Interviewer: The target is the ribonuclease P protein component from Candidatus Woesebacteria: MFARKFSIPRKEFTPIKKEGKLVQNNSFGALIRKREMLGNPRFSVVISNKVMKLSTHRNRIRRSFRDTLRRNWKKVDDGLDMIFLVKPGIEKLPVSEIMKEIEVFIDEKAYQKTSTKS

The starting minibinder is: PSEEEIQGNFRVALFDSEDADEAKRILERAAGYLLEGRISSKAMDNLFFIAVNNFGPKGEAAKRAVRELIARNQ

The two are predicted to dock like this:
Amino acid sequence: MFARKFSIPRKEFTPIKKEGKLVQNNSFGALIRKREMLGNPRFSVVISNKVMKLSTHRNRIRRSFRDTLRRNWKKVDDGLDMIFLVKPGIEKLPVSEIMKEIEVFIDEKAYQKTSTKS
Amino acid sequence: PSEEEIQGNFRVALFDSEDADEAKRILERAAGYLLEGRISSKAMDNLFFIAVNNFGPKGEAAKRAVRELIARNQ
């Protein structure tokens, strides 16, 4: 969905998995890593078929993340990489509730640079 | 090594694991570190989340078994 400039390169996944801070809510979690090189935030959404067998469910959830992140990426700190991991049960929520949870997560967790102004 | 390094190594091992049995063995090793006070309960909960995320119901079963193991040894 996002252009490549908002996508996490595959070679970066292992450092993020190892070093990232894991934060969770009721429906998903995110591994968050601040890069040394600043720039646009980057995102990835990982949904295992072991967690979610139906591709229609996985695609609906991926779209919910893409649409919400597309509208809100400017709130996310420069230089953040975020890998989203879903929990079983997220597929039972309507899209509007999934998107609301992502918005709240961004406002509470991805805005964590503490808004310390210059 | 720091708690973050220990947790990070277990995270990578879990993400690289091939099946829930391997994940369970990794969680059992991490439980040993928890019982020794080398990682926190929060770190252990994060490892459980990864196992469930990777393996669904079999990950839940692994988590349950390891939680029971921890409880027996506290």

Designer: All the structures and changes in binding here come from a computer model judging predicted interfaces, and none is measured.

Interviewer: What happens with N to I at position 9 of the binder?

Designer: N9, in the first helix, hydrogen-bonds to the target's K18. The variant ranks about level with the parent sequence, the best design so far, which stays in place. Isoleucine cannot make that bond and finds no lasting contact, so the bond probably contributes little.

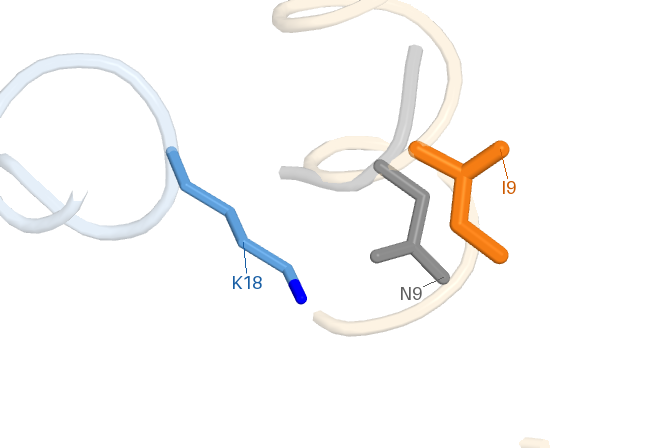
N to I at position 9 beside the target's K18, with the old side chain gray, the new one orange and target residues blue. These views use one predicted model apiece and draw its polar contacts as dashes; some don't hold up in repeat predictions, and the text doesn't count them.

Interviewer: And N to H at position 54?

Designer: N54, in the third helix, hydrogen-bonds through its backbone to the target's S48. The score is essentially unchanged, and the mutation is left out. Histidine keeps that bond, which needs no particular side chain. Elsewhere, the binder's R11 gains a bond to the target's K18 backbone and V12 meets the target's K17, without evident benefit.

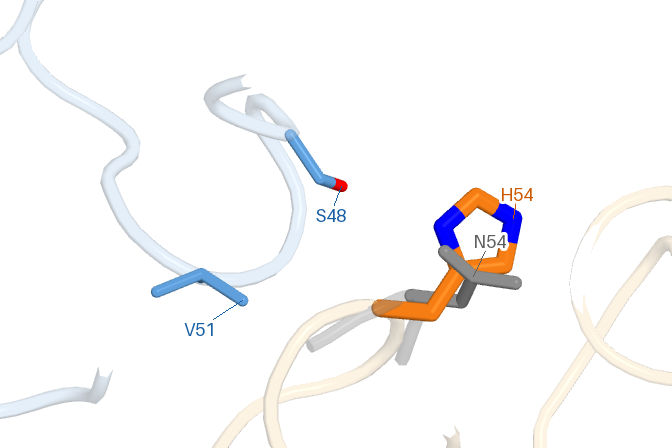
N to H at position 54, with the target's S48 and V51.

Interviewer: What about N to Y at position 46?

Designer: The binder's N46, also in the third helix, rests against the target's L22 and hydrogen-bonds to its Q24. This variant is far inferior by the score and is dropped. The model cannot place the binder with confidence, so there are no reliable new contacts to describe. The ring may be too bulky for this spot.

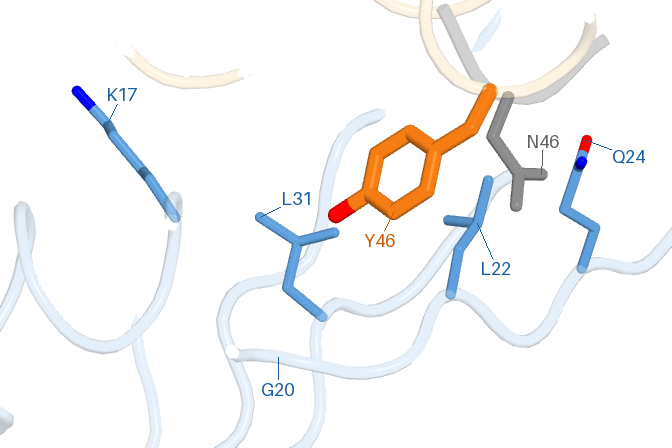
N to Y at position 46, with the target's K17, G20, L22, Q24 and L31.

Interviewer: How does F to Y at position 49 fare?

Designer: F49, in the third helix, lies against the target's L22, Q24, G29, L85 and K87, mostly strand residues. The variant ties with the parent sequence, so phenylalanine stays. Tyrosine keeps most of the packing and hydrogen-bonds to the backbone of G29 and L85. However, the binder's N46 loses its bond to Q24, and V52 leaves the target's P88. Gains and losses may cancel.

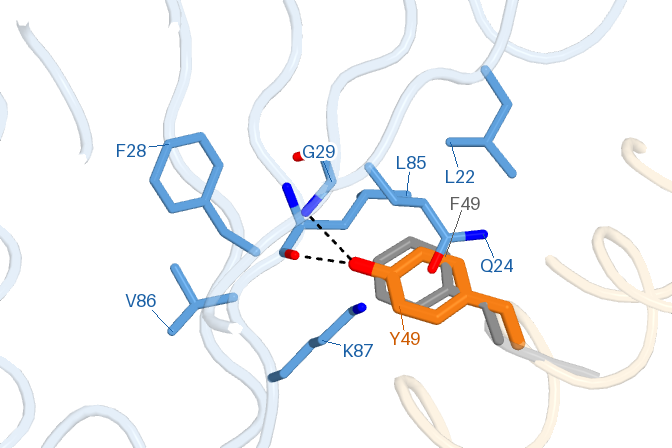
F to Y at position 49, with the target's L22, Q24, F28, G29, L85, V86 and K87.

Interviewer: What does N to Q at position 54 do?

Designer: The asparagine's contact is that backbone bond to the target's S48. The variant ranks higher and becomes the parent sequence. Glutamine keeps the same bond, as histidine does, so the contacts do not explain the gain. Glutamine generally suits helices better than asparagine, which could help.

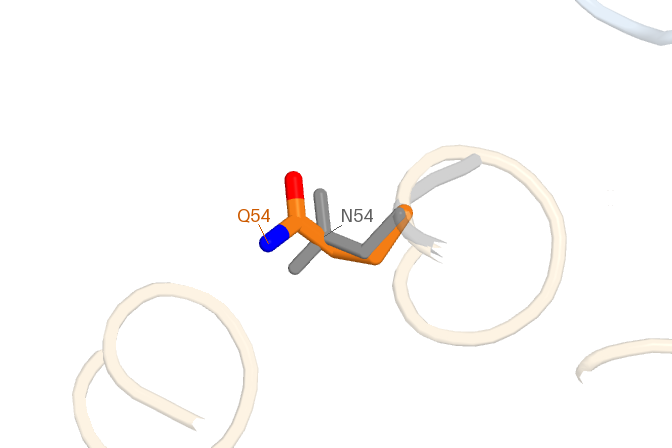
N to Q at position 54, with no target residue near enough to be drawn.

Interviewer: With Q54 carried forward, what about F to Y at position 55?

Designer: F55, in the third helix, leans on the target's K50. There is no real change in rank, and the parent sequence stands. Tyrosine only grazes K50, and the binder's F15 loses touch with the target's L85. Neither contact seems decisive here.

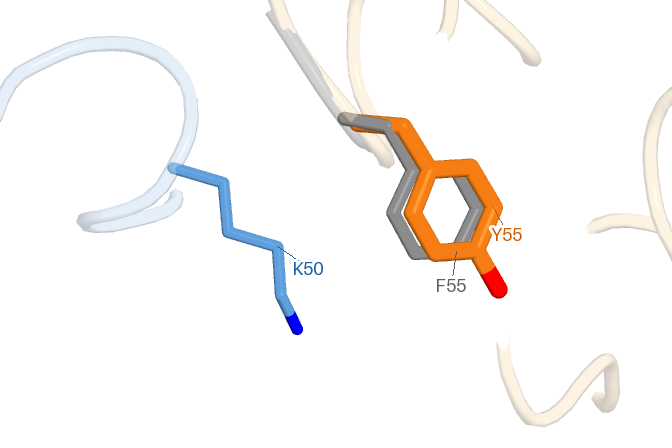
F to Y at position 55, beside the target's K50.

Interviewer: And N to D at position 9?

Designer: N9 has its hydrogen bond to the target's K18. The variant scores much like the parent sequence and is set aside. Aspartate forms a salt bridge with K18, and the binder's R11 bonds to that lysine's backbone. Since neither removing the interaction nor making it ionic matters, it may be exposed enough for water to compete.

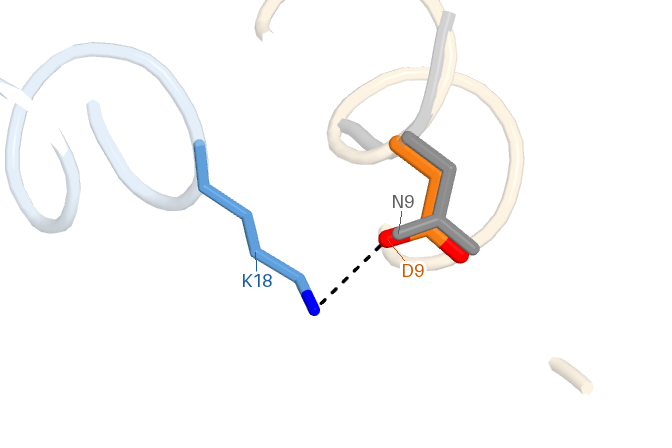
N to D at position 9, beside the target's K18.

Interviewer: What comes of F to K at position 49?

Designer: The ring covers the target's L22, Q24, G29, L85 and K87. This variant ranks far lower and is discarded. Lysine makes no persistent contact, and the binder shifts. Its N46 leaves L22 and Q24, and V52 leaves the target's P88, while R11 and V12 gain contacts around the target's K17 and K18. A positive charge probably sits poorly on a largely nonpolar patch bordered by K87.

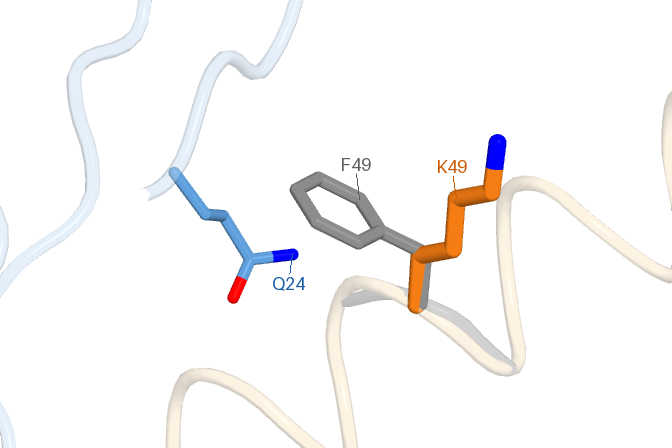
F to K at position 49 near the target's Q24, with the old binder laid onto the new pose.

Interviewer: How about N to M at position 46?

Designer: The asparagine touches the target's L22 and bonds to Q24. The variant is inferior by the score, so N46 remains. Methionine still reaches L22 but loses the bond, and the binder's F49 also parts from Q24. The longer side chain may disturb how the helix sits on the strand.

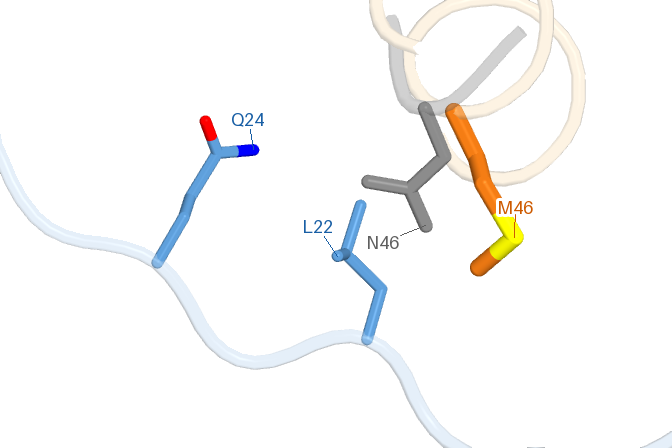
N to M at position 46, with the target's L22 and Q24.

Interviewer: What does N to Y at position 46 give now that Q54 is present?

Designer: It replaces the same contacts with the target's L22 and Q24. The variant falls far below the parent sequence and is not kept. This time there is a pose to inspect: tyrosine touches L22 without bonding to Q24, and the binder's F49 loses both Q24 and G29. Together with methionine, this suggests that bulk here unsettles the neighbouring packing.

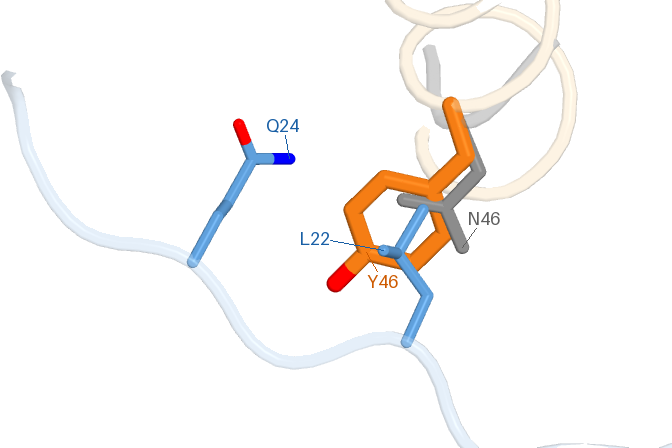
N to Y at position 46, with the target's L22 and Q24.

Interviewer: And F to L at position 49?

Designer: Phenylalanine spans the target patch from L22, Q24 and G29 to L85 and K87. The two sequences rank about equally, and F49 stays. Leucine keeps those contacts apart from G29. The binder's R11 reaches L22, D45 bonds through its backbone to Q24, and N53 bonds to the target's V46 backbone, while N9 releases the target's K18. An uncharged, hydrophobic side chain appears sufficient, even without a ring.

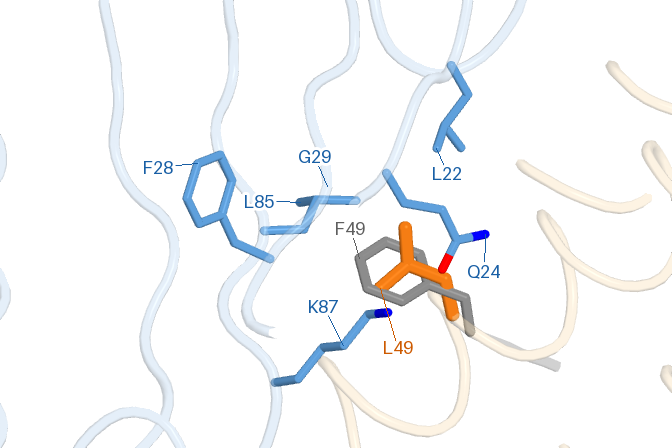
F to L at position 49, with the target's L22, Q24, F28, G29, L85 and K87.

Interviewer: What about E to D at position 18 of the binder?

Designer: E18 sits in a loop and only brushes the target's K50. The score hardly moves, so the parent sequence is retained. Aspartate keeps the charge and the same faint contact, which probably leaves little to distinguish them.

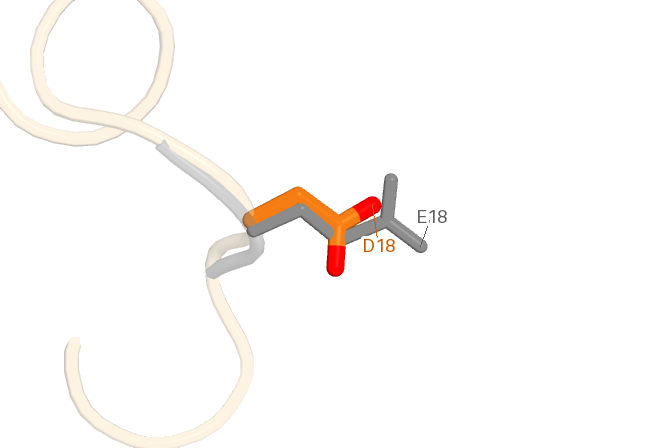
E to D at position 18, with no target residue within drawing range.

Interviewer: How does R to P at position 11 turn out?

Designer: R11, in the first helix, hydrogen-bonds to the backbone of the target's K17 and G20 and lies against its L31. The variant holds roughly the same rank and is not adopted. Proline has no stable target contact, and the binder's N9 loses its bond to the target's K18. New bonds from the binder's D45 backbone to the target's Q24, and from N46 to the target's L22 backbone, may compensate.

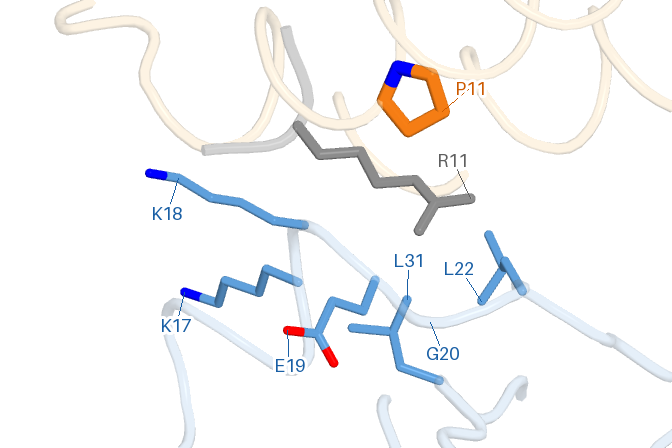
R to P at position 11, with the target's K17, K18, E19, G20, L22 and L31.

Interviewer: And R to K at position 11?

Designer: Arginine has those contacts with the target's K17, G20 and L31. The variant is superior by the score and takes over as the parent sequence. Lysine bonds to the backbone of K17, K18 and G20, where a target helix ends. The binder's D16 gains a salt bridge with K18, though N9 loses its bond there and F15 leaves the target's L85. A compact positive group may suit the exposed carbonyls at a helix end better than arginine, whose own contacts seem replaceable given the proline result.

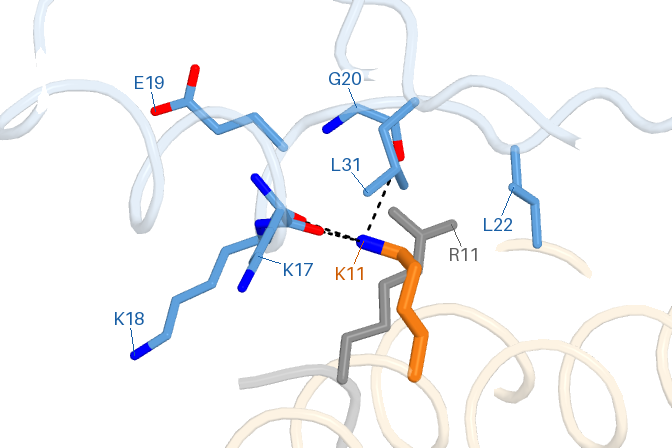
R to K at position 11, with the target's K17, K18, E19, G20, L22 and L31.

Interviewer: With K11 in place, what about F to V at position 15?

Designer: F15, in the first helix, nestles against the target's K17 and L31. The variant ranks much lower, and phenylalanine is kept. Valine touches K17 and L85 but misses L31, and the binder changes position. Its K11 loses the bond to K17, D16 swaps its salt bridge from K18 to K17, and N46 leaves the target's L22. Added contacts from N9 and V12 do not make up for this. Valine is probably too short to fill the space, and it also suits helices less well.

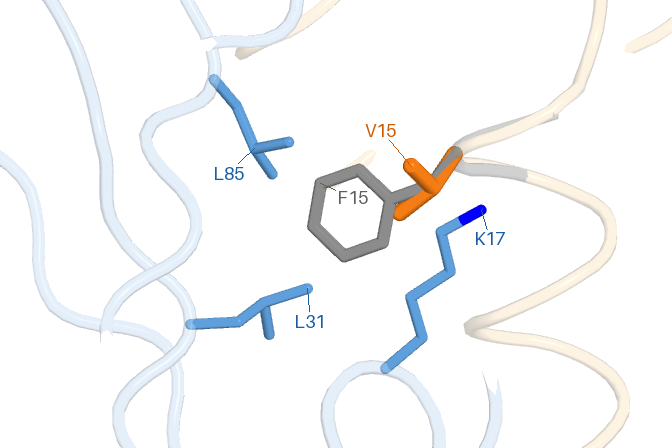
F to V at position 15, with the target's K17, L31 and L85 and the old binder laid onto the new pose.

Interviewer: What happens with N to F at position 53?

Designer: N53, in the third helix, touches the target's L85. The variant ranks above the parent sequence and replaces it. Phenylalanine contacts the target's V46, L85 and V86, and the binder's F15 regains L85 while N9 regains K18. Covering these nonpolar strand residues with a ring probably outweighs the losses: the binder's D16 salt bridge, its I50 contact with L22 and its N46 bond to Q24. That last bond is evidently dispensable.

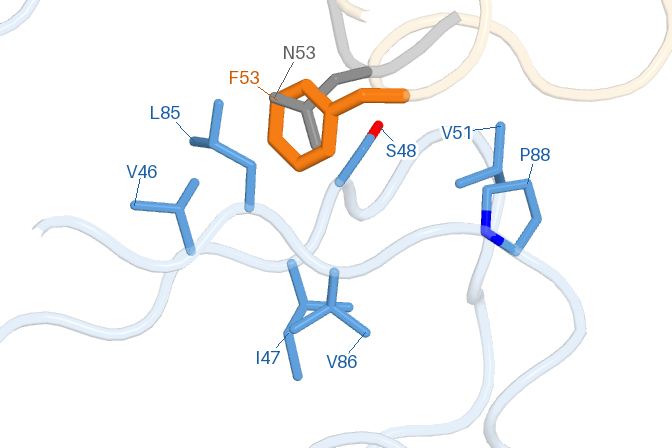
N to F at position 53, with the target's V46, I47, S48, V51, L85, V86 and P88.

Interviewer: With F53 carried forward, how about F to M at position 49?

Designer: F49 now touches the target's F28 as well as L22, Q24, G29, L85 and K87. The variant is about even by the score, and the parent sequence stays. Methionine keeps only K87, but the binder's F53 leaves the target's V46 for L22 and F28, and V12 meets the target's T14. The neighbouring ring may cover part of the vacated surface.

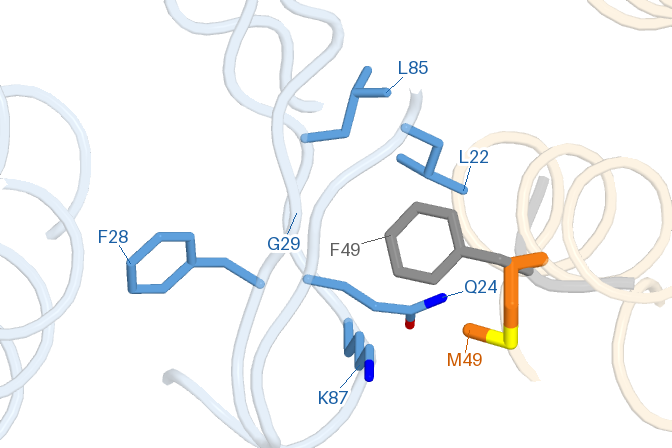
F to M at position 49, with the target's L22, Q24, F28, G29, L85 and K87.

Interviewer: And G to W at position 56?

Designer: G56, in a loop, makes only glancing contact with the target's V51 and P88. The ranking is practically unchanged, so glycine remains. Tryptophan settles against both, and the binder's I50 regains the target's L22 while F49 loses F28. The contacts leave the tie unexplained, though giving up a flexible glycine could offset the added packing.

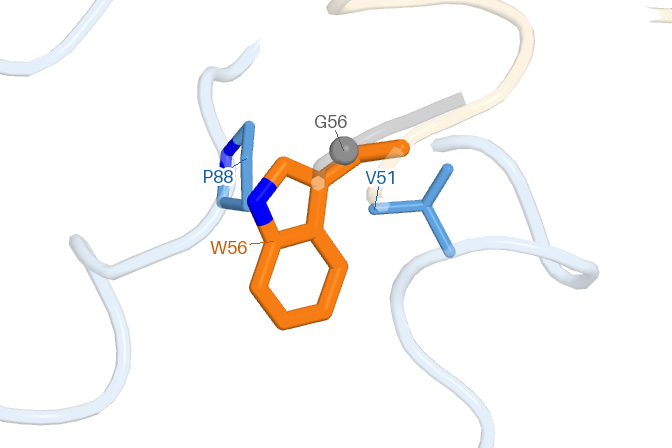
G to W at position 56, with the target's V51 and P88.

Interviewer: Which design is best overall?

Designer: It is the one carrying R to K at position 11, N to F at position 53 and N to Q at position 54. It ranks far higher than the starting design, and its predicted interface is confident.

Its sequence is: PSEEEIQGNFKVALFDSEDADEAKRILERAAGYLLEGRISSKAMDNLFFIAVFQFGPKGEAAKRAVRELIARNQ

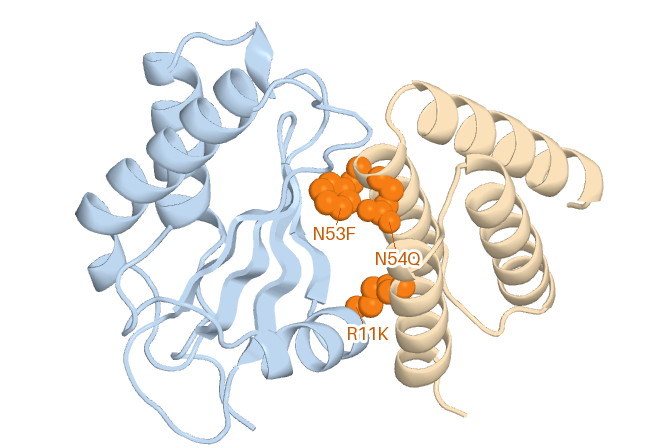
The whole final complex, with the target pale blue, the binder pale orange and the side chains that differ from the start as orange spheres.

Interviewer: So what does this target want from a binder?

Designer: The predictions favor hydrophobic cover of the target's strands around L22, L31, V46 and L85, supplied by the binder's F15, F49 and F53. Position 15 appears to need a large side chain, and position 53 does better with phenylalanine than asparagine. Position 49 accepts phenylalanine, tyrosine, leucine or, with F53 alongside, methionine.

Among the binder's polar positions, they favor lysine at 11, facing the target's backbone from K17 to G20, the small asparagine at 46, and glutamine at 54, for reasons the contacts leave open. The mutations tried at 9, 18, 55 and 56 make little difference, so an added salt bridge or extra packing need not improve predicted binding. The changes to avoid are shrinking position 15, putting bulk at 46 and placing a positive charge at 49.